# Mutations in a minibinder against molybdopterin-guanine dinucleotide biosynthesis protein A

Our target is molybdopterin-guanine dinucleotide biosynthesis protein A, from Peptostreptococcaceae.

Here is its sequence: MLKIDAIDYAIIYDTREQDIFIPQILRKNGIQTIRRKLDTGDYAIQYKGEYMPPVVVERKACLDELIGNMLDNRKDENGNNRFIRELERAKAQGLKVYLLIQDKDYYMKLITGEYRSKVNTKAISGMIISLLAKYPNLHIIAVDRELSPSMVYKVLYYELREKLKDVV

And here is our starting design, a 70-residue minibinder: SPDDWTEAEYQRRLAAKMRRLDARDVSGKLTDEQMAQARAHQALFLIAVNNGEGRALYRRLDAFLRSLDQ

Predicted complex (target, then binder):
Amino acid sequence: MLKIDAIDYAIIYDTREQDIFIPQILRKNGIQTIRRKLDTGDYAIQYKGEYMPPVVVERKACLDELIGNMLDNRKDENGNNRFIRELERAKAQGLKVYLLIQDKDYYMKLITGEYRSKVNTKAISGMIISLLAKYPNLHIIAVDRELSPSMVYKVLYYELREKLKDVV
Amino acid sequence: SPDDWTEAEYQRRLAAKMRRLDARDVSGKLTDEQMAQARAHQALFLIAVNNGEGRALYRRLDAFLRSLDQ
């Protein structure tokens, strides 16, 4: 199993990331972080100061934030809201996107419909199914906020490791 | 078994199983195939709940998670 030395990579977090909890916990655990502007996503990984595998993590603070993003009616000339434009950009760039939802009640809310929007949960679930179908590069992970630093690290480290295996 | 649970019990247990699956998805102990299956479970969850098949999904997830512990 390929192991990557801790000094050889860093987790990049975007300059616009408002919640610094994740970078703080990563640094506390000996993981290098760098604050840098990212074109897409909130987190990425860089190997030996140069290589960045085509993977990002996009963070949502809760299910209600994701629902608000999906329902936003401010659309461009193509009928796309800001959230959809971000997914289209990621797809065009060949990026894998891990959509990290920091909501311990994500699944329960989708089962019961007990979220803020008045749109019923069958419709909300259908929208999420449609996103997953339209964007095969999109992956959703729901996690408690407390576990989110570990999750960001693991998805990005694992993706880097897999890309380094592709080099013969 | 899942068929005997009240609606509230089923809902809580399915939600808990999905959270446990997400926590294992990036554990670094999964094979590439197992990771692909875990990531696909998001879509399966949404479809099964919408179709009233959440109890059947629970049984599948439970078997999958037990297979990871062997």

Every structure and every change in binding here is a computed prediction, unconfirmed by measurement.

1. The starting design is our first baseline, the best binder so far. We change its Met35 to Ile and Leu46 to Gln, both on helix 2. Met35 rests against the target's Tyr158, and Leu46 against the target's Ser125, Ile128 and Ile129. Under these mutations, the interface is predicted to become much weaker. No reliable bound arrangement emerges. A polar amide probably suits those isoleucines poorly, but we cannot separate the two changes.

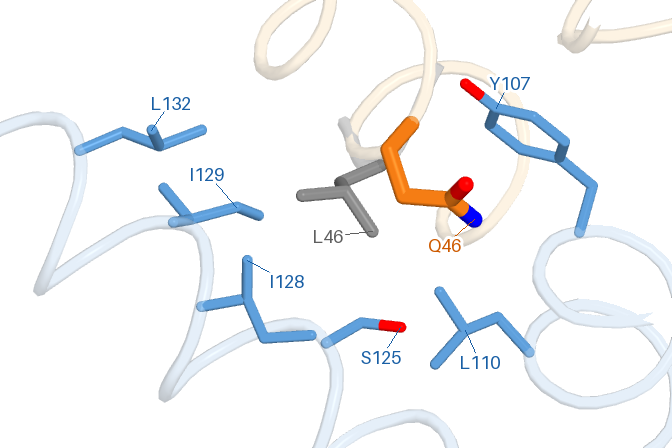
Leu46 to Gln, overlaid on the baseline pose, with the old side chain gray, the new one orange, and target residues including Ser125, Ile128 and Ile129 blue. Here and below, any dashes link polar atoms that lie close in one sampled model; the discussion ignores those that don't recur across predictions.

2. Next we change Met18 to Arg on helix 1 and Arg39 to Thr on helix 2. Met18 touches the target's Tyr107, while Arg39 lies against the target's Tyr98 and hydrogen-bonds to it. Modeling suggests that this pair, versus the baseline, greatly loosens binding. The binder cannot be placed with confidence. Burying a new charge could be responsible, as could losing the long reach of Arg39.

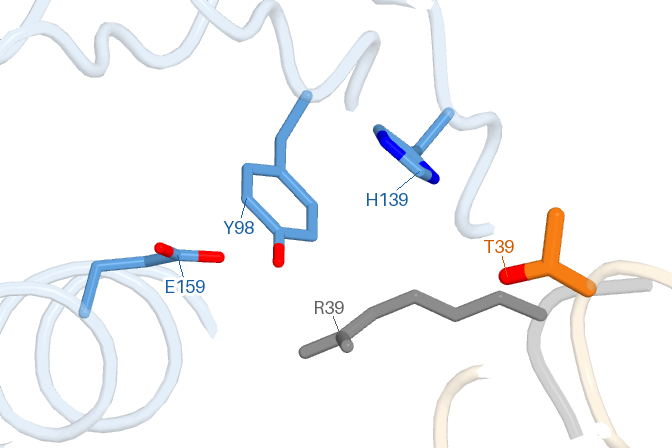
Arg39 to Thr, overlaid on the baseline pose, with the target's Tyr98, His139 and Glu159.

3. Now consider Phe45 to Leu, on helix 2, where the ring meets the target's Tyr107, Leu110 and Ile111. Here the mutation lowers predicted binding. Leucine keeps Tyr107 and Ile111 but loses Leu110, although the binder's Arg19 gains a hydrogen bond to the backbone of the target's Lys104. The smaller side chain probably covers this hydrophobic patch less fully.

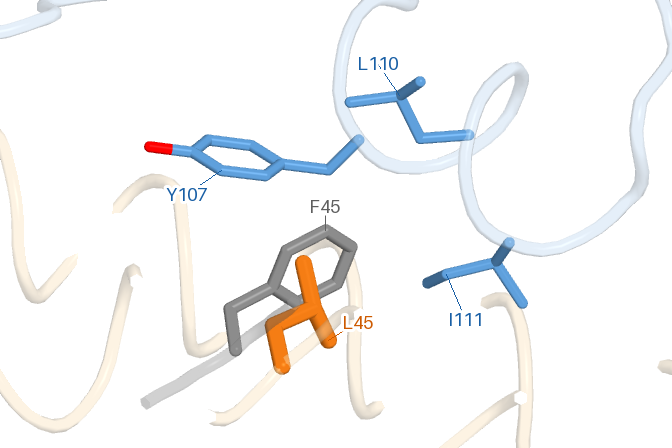
Phe45 to Leu, with the target's Tyr107, Leu110 and Ile111.

4. We turn to Asp25 to Glu, on helix 1, where the aspartate makes no lasting contact with the target. For binding, the prediction is favorable, and this mutant becomes the baseline. Glutamate makes no lasting contact either, so the contacts do not explain the gain. One possibility is that glutamate, a better helix former, steadies helix 1.

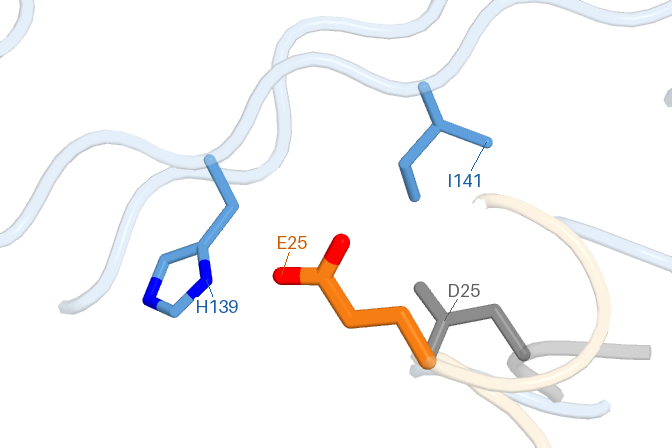
Asp25 to Glu, with the target's His139 and Ile141.

5. With Glu25 in place, we change Arg39 to Ile and Asn50 to Thr, both on helix 2. In this baseline, Arg39 hydrogen-bonds to the target's His139 and Leu138 backbone, and Asn50 touches the target's Lys122. Under these mutations, the interface is expected to become far weaker. We get no trustworthy complex. Isoleucine cannot replace arginine's hydrogen bonds, and both new residues are beta-branched, which helices tend to disfavor, so either may contribute.

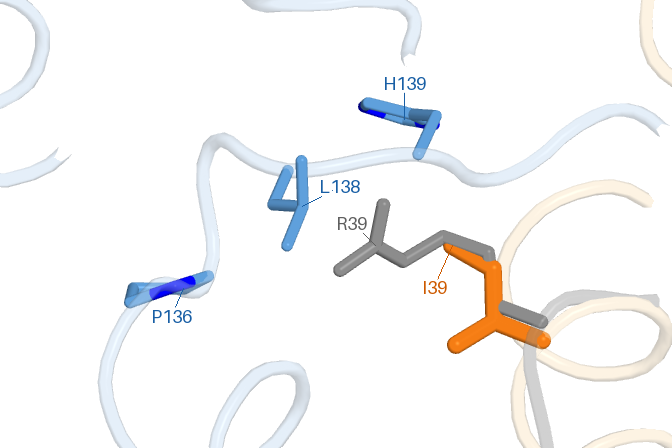
Arg39 to Ile, overlaid on the baseline pose, with the target's Pro136, Leu138 and His139.

6. What about Arg19 to Glu? This helix 1 arginine only grazes the target's Lys104, Tyr107 and Asp144. The modeled complex suggests that reversing the charge loosens binding relative to the baseline. Glutamate settles against Tyr107, but it also brings a negative charge near Asp144, and that repulsion may outweigh the contact.

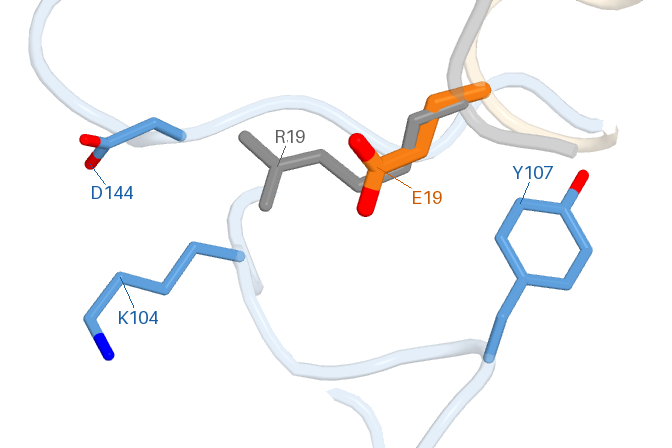
Arg19 to Glu, with the target's Lys104, Tyr107 and Asp144.

7. Our next mutation is Phe45 to Lys, replacing the ring that covers the target's Tyr107, Leu110 and Ile111. Here the change sharply lowers computed binding. The model offers no convincing placement for the binder. The likely trouble is a charged amine on a largely hydrophobic surface, with little to compensate for the water it must shed.

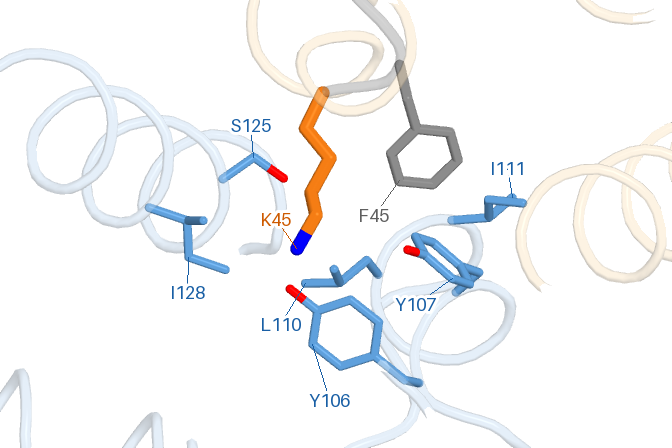
Phe45 to Lys, overlaid on the baseline pose, with target residues including Tyr107, Leu110 and Ile111.

8. Now we combine Arg19 to Lys with Phe45 to Gly. Arg19 brushes the target's Lys104, Tyr107 and Asp144, and Phe45 sits on the target's Tyr107, Leu110 and Ile111. The predicted effect on binding is unfavorable. Lys19 touches Tyr107, hydrogen-bonds to the Lys104 backbone and forms a salt bridge with Asp144, while Gly45 holds no contact. The binder's Arg39 and Gln42 gain hydrogen bonds to the target backbone, and its Gln11 leaves the target's Met108. Losing the ring plausibly outweighs the polar gains, though neither mutation is tested alone.

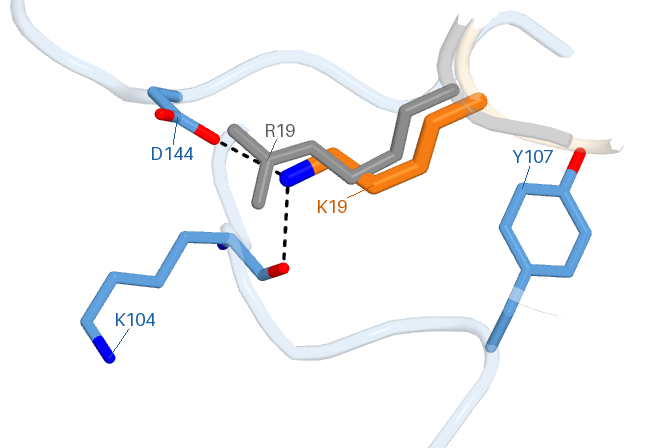
Arg19 to Lys, with the target's Lys104, Tyr107 and Asp144.

9. Take Asp22 to Phe, on helix 1. The aspartate lies against the target's Tyr107 and hydrogen-bonds both to it and to the target's Ala142 backbone. Under this mutation, the interface is predicted to become much weaker. There is no dependable complex to inspect. A phenyl ring can make neither hydrogen bond, and it may also be too bulky here.

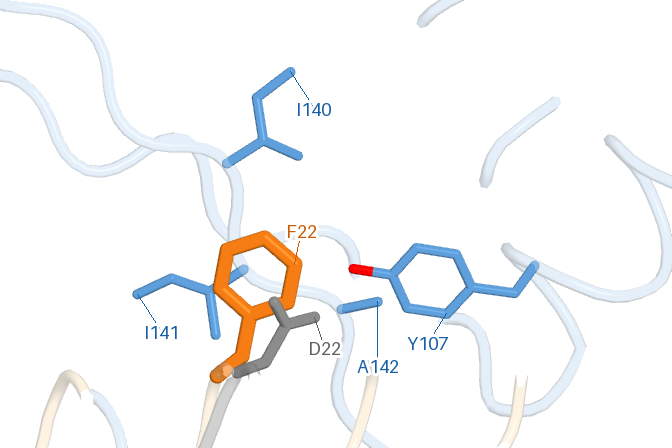
Asp22 to Phe, overlaid on the baseline pose, with the target's Tyr107, Ile140, Ile141 and Ala142.

10. We move to helix 3 for Leu57 to Arg, where the leucine has no persistent target contact. The modeled complex suggests that this mutation greatly tightens binding, so we carry it forward. Arg57 makes no persistent contact either. Elsewhere, the binder's Glu25 now hydrogen-bonds to the target's His139 and touches its Ile141, Arg39 gains a hydrogen bond to the target's Leu132 backbone, and Phe45 loses the target's Leu110. The effect looks indirect, perhaps a shift in how the helices sit.

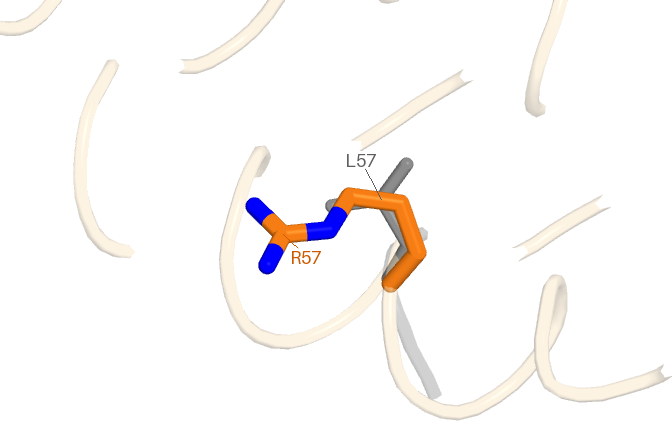
Leu57 to Arg, with no target residue near enough to be drawn.

11. Next is Gly28 to Val, in the loop between helices 1 and 2, where glycine just skims the target's Tyr158 and Arg161. Here the mutation lowers predicted binding substantially. The binder has no well-defined position on the target. The loop may need a backbone shape that favors glycine, or there may be no room for a side chain.

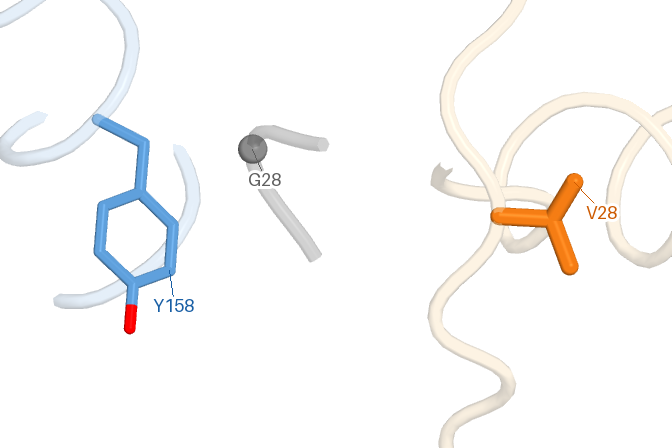
Gly28 to Val, overlaid on the baseline pose, with the target's Tyr158.

12. We now pair Arg19 to Met with Ala43 to Val. Arg19 currently touches the target's Tyr107 and hydrogen-bonds to its Lys104 backbone, while Ala43, on helix 2, scarcely reaches the target's Ile129 and Leu132. For binding, the prediction is favorable, and both mutations join the baseline. Met19 lies along the target's Lys104, Tyr107, Ala142 and Val143, and Val43 meets Ile129. The binder's Asn50 gains a hydrogen bond to the target's Ser125, while Gln42 and Leu46 lose packing against the target's Tyr107 and Leu110, respectively. Better hydrophobic coverage is a reasonable explanation, but we cannot divide the credit.

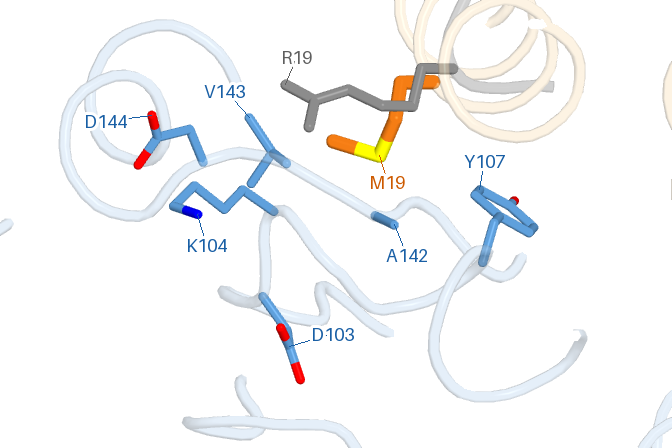
Arg19 to Met, with target residues including Lys104, Tyr107, Ala142 and Val143.

13. This mutant carries Glu25 to Asp and Leu46 to Val. Glu25 engages the target's His139 and Ile141, and Leu46 the target's Ser125, Ile128 and Ile129. Under these mutations, the interface is expected to become far weaker. Asp25 loses both partners, Val46 misses Ile128, and the binder's Asn50 loses its bond to Ser125. Both side chains appear too short, which agrees with the earlier preference for glutamate at position 25.

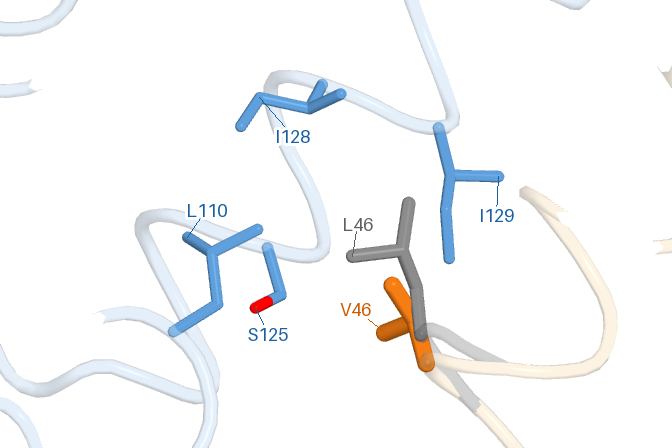
Leu46 to Val, with the target's Leu110, Ser125, Ile128 and Ile129.

14. Consider Gln11 to Phe, on helix 1, where glutamine leans on the target's Met108 and Ile111. The modeled complex suggests that this mutation leaves binding about the same, and the baseline stays. Phe11 keeps only Ile111, and the binder's Asn50 loses its hydrogen bond to the target's Ser125. Apparently neither lost contact is decisive.

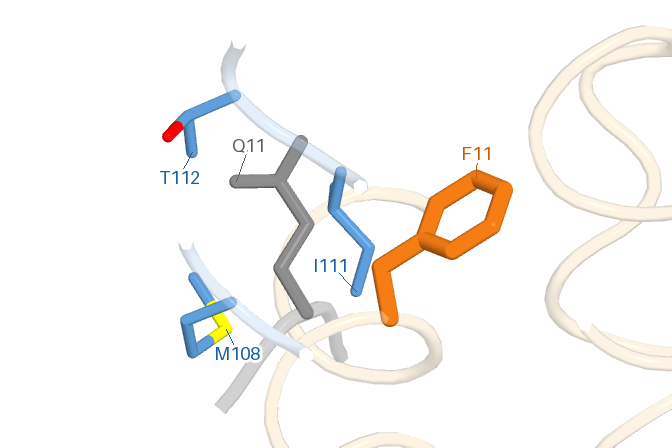
Gln11 to Phe, with the target's Met108, Ile111 and Thr112.

15. Now we have Gln11 to Ile together with Val43 to Trp. Gln11 touches the target's Met108 and Ile111, and Val43 the target's Ile129. Here the pair sharply lowers predicted binding. Ile11 retains Ile111, Trp43 spreads over the target's Ile129, Leu132 and Ala133, and the binder's Asn50 again loses its hydrogen bond. Since the previous mutant tolerates similar losses, suspicion falls on tryptophan, whose bulk may disturb the fit even as it touches more residues.

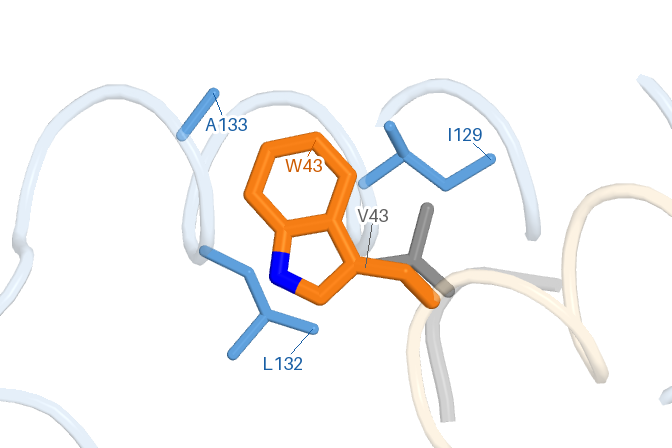
Val43 to Trp, with the target's Ile129, Leu132 and Ala133.

16. Next come Met19 to Phe and Gly28 to Leu. Met19 contacts the target's Lys104, Tyr107, Ala142 and Val143, while Gly28 lightly touches the target's Tyr158 and Arg161. The computed effect on binding is strongly unfavorable. No credible bound structure results. Replacing Gly28 with valine has a similar effect by itself, so the loop is a likely cause, and we learn little about Phe19.

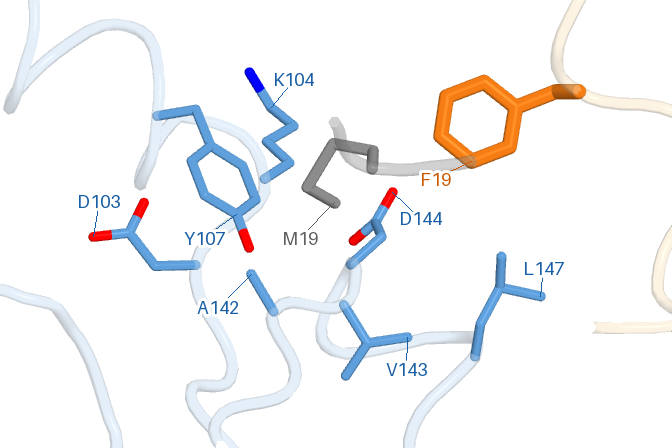
Met19 to Phe, overlaid on the baseline pose, with target residues including Lys104, Tyr107, Ala142 and Val143.

17. We come to Arg39 to Leu. The arginine now hydrogen-bonds to the target backbone at Leu132, Tyr135 and Leu138, and rests against the target's Leu132 and Pro136. Under this mutation, the interface is predicted to become much weaker. The binder's placement is left uncertain. This time position 39 is isolated, and the likely explanation is that leucine's side chain cannot donate hydrogen bonds to those backbone carbonyls.

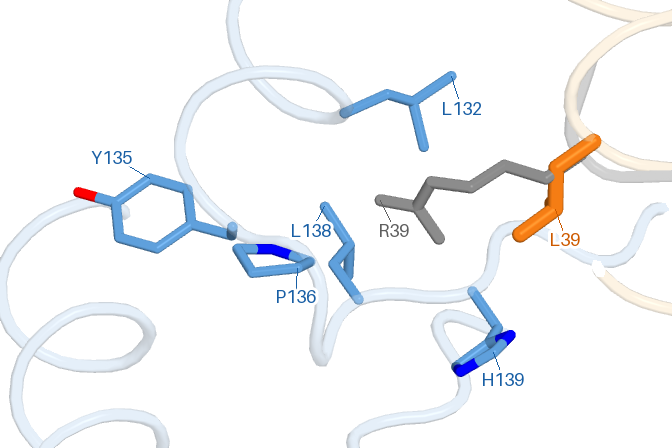
Arg39 to Leu, overlaid on the baseline pose, with target residues including Leu132, Tyr135, Pro136 and Leu138.

18. What happens with Asn50 to Asp? The asparagine touches the target's Lys122 and hydrogen-bonds to its Ser125. The modeled complex suggests that binding is essentially unchanged, so we keep the baseline. Asp50 stays against Lys122 without the hydrogen bond, and the binder's Met19 loses the target's Lys104. No salt bridge appears, and the bond to Ser125 again seems dispensable.

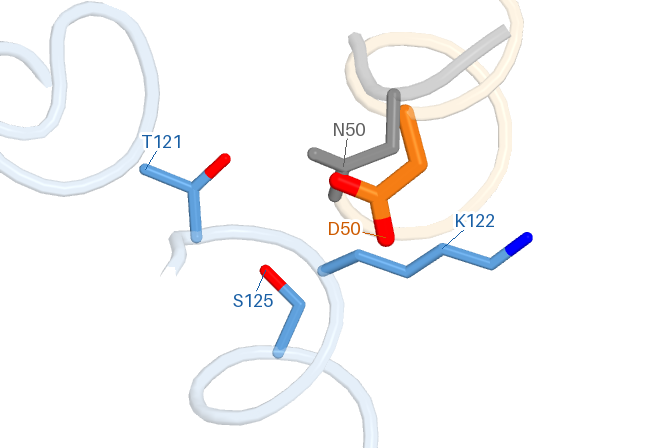
Asn50 to Asp, with the target's Thr121, Lys122 and Ser125.

19. We change Gln11 to Lys, at the position touching the target's Met108 and Ile111. Here the mutation keeps predicted binding roughly steady, and the baseline stands. Lysine preserves both contacts, and the binder's Asn50 picks up the target's Thr121. Lysine's carbon chain probably substitutes for glutamine's, with its charge left in water.

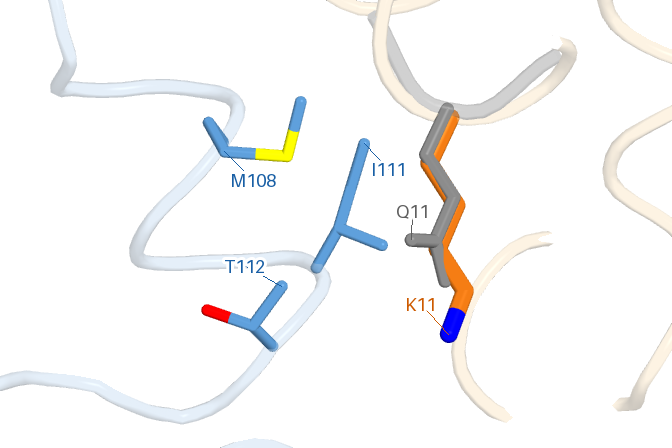
Gln11 to Lys, with the target's Met108, Ile111 and Thr112.

Our best design overall is therefore mutant 12, which carries Arg19 to Met, Asp25 to Glu, Ala43 to Val and Leu57 to Arg. It is predicted to bind far better than the starting design, with a confidently modeled interface.

Here is its sequence: SPDDWTEAEYQRRLAAKMMRLDAREVSGKLTDEQMAQARAHQVLFLIAVNNGEGRARYRRLDAFLRSLDQ

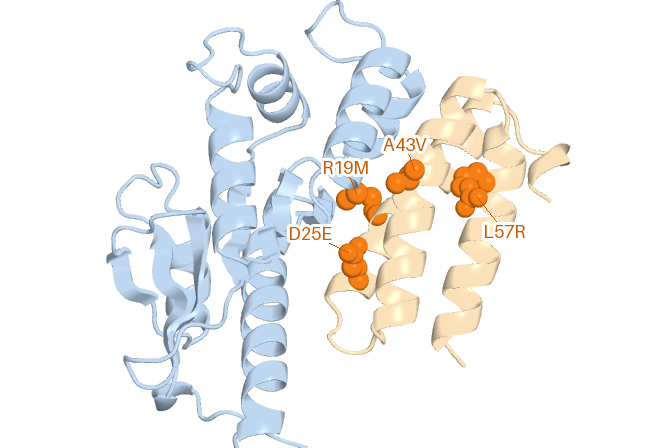
The whole final complex, with the target pale blue, the binder pale orange, and side chains that differ from the start as orange spheres.

So what does this target want from a binder? The predictions favor two helices that combine hydrophobic coverage with well-placed hydrogen bonds. For coverage, they favor an aromatic ring at binder position 45, over the target's Tyr107 and Ile111. They also favor leucine at 46 against the target's Ile128 and Ile129, methionine at 19 and a modest valine at 43, although those preferences rest on paired mutations.

For hydrogen bonds, they favor the binder's Asp22 facing the target's Tyr107 and Ala142, Glu25 reaching the target's His139, and Arg39 reaching the target backbone at Leu132, Tyr135 and Leu138. They also prefer glycine in the binder's loop at 28 and arginine at 57, so a position can matter with little or no contact. Binder positions 11 and 50 look more forgiving.

In the binder, the predictions argue against a charged or smaller residue at 45, an acid at 19, hydrophobic replacements at 22 or 39, a bulky residue at 28, and probably tryptophan at 43 or a shorter or polar residue at 46. They favor side chains whose size and chemistry fit each patch over those that simply touch more of it.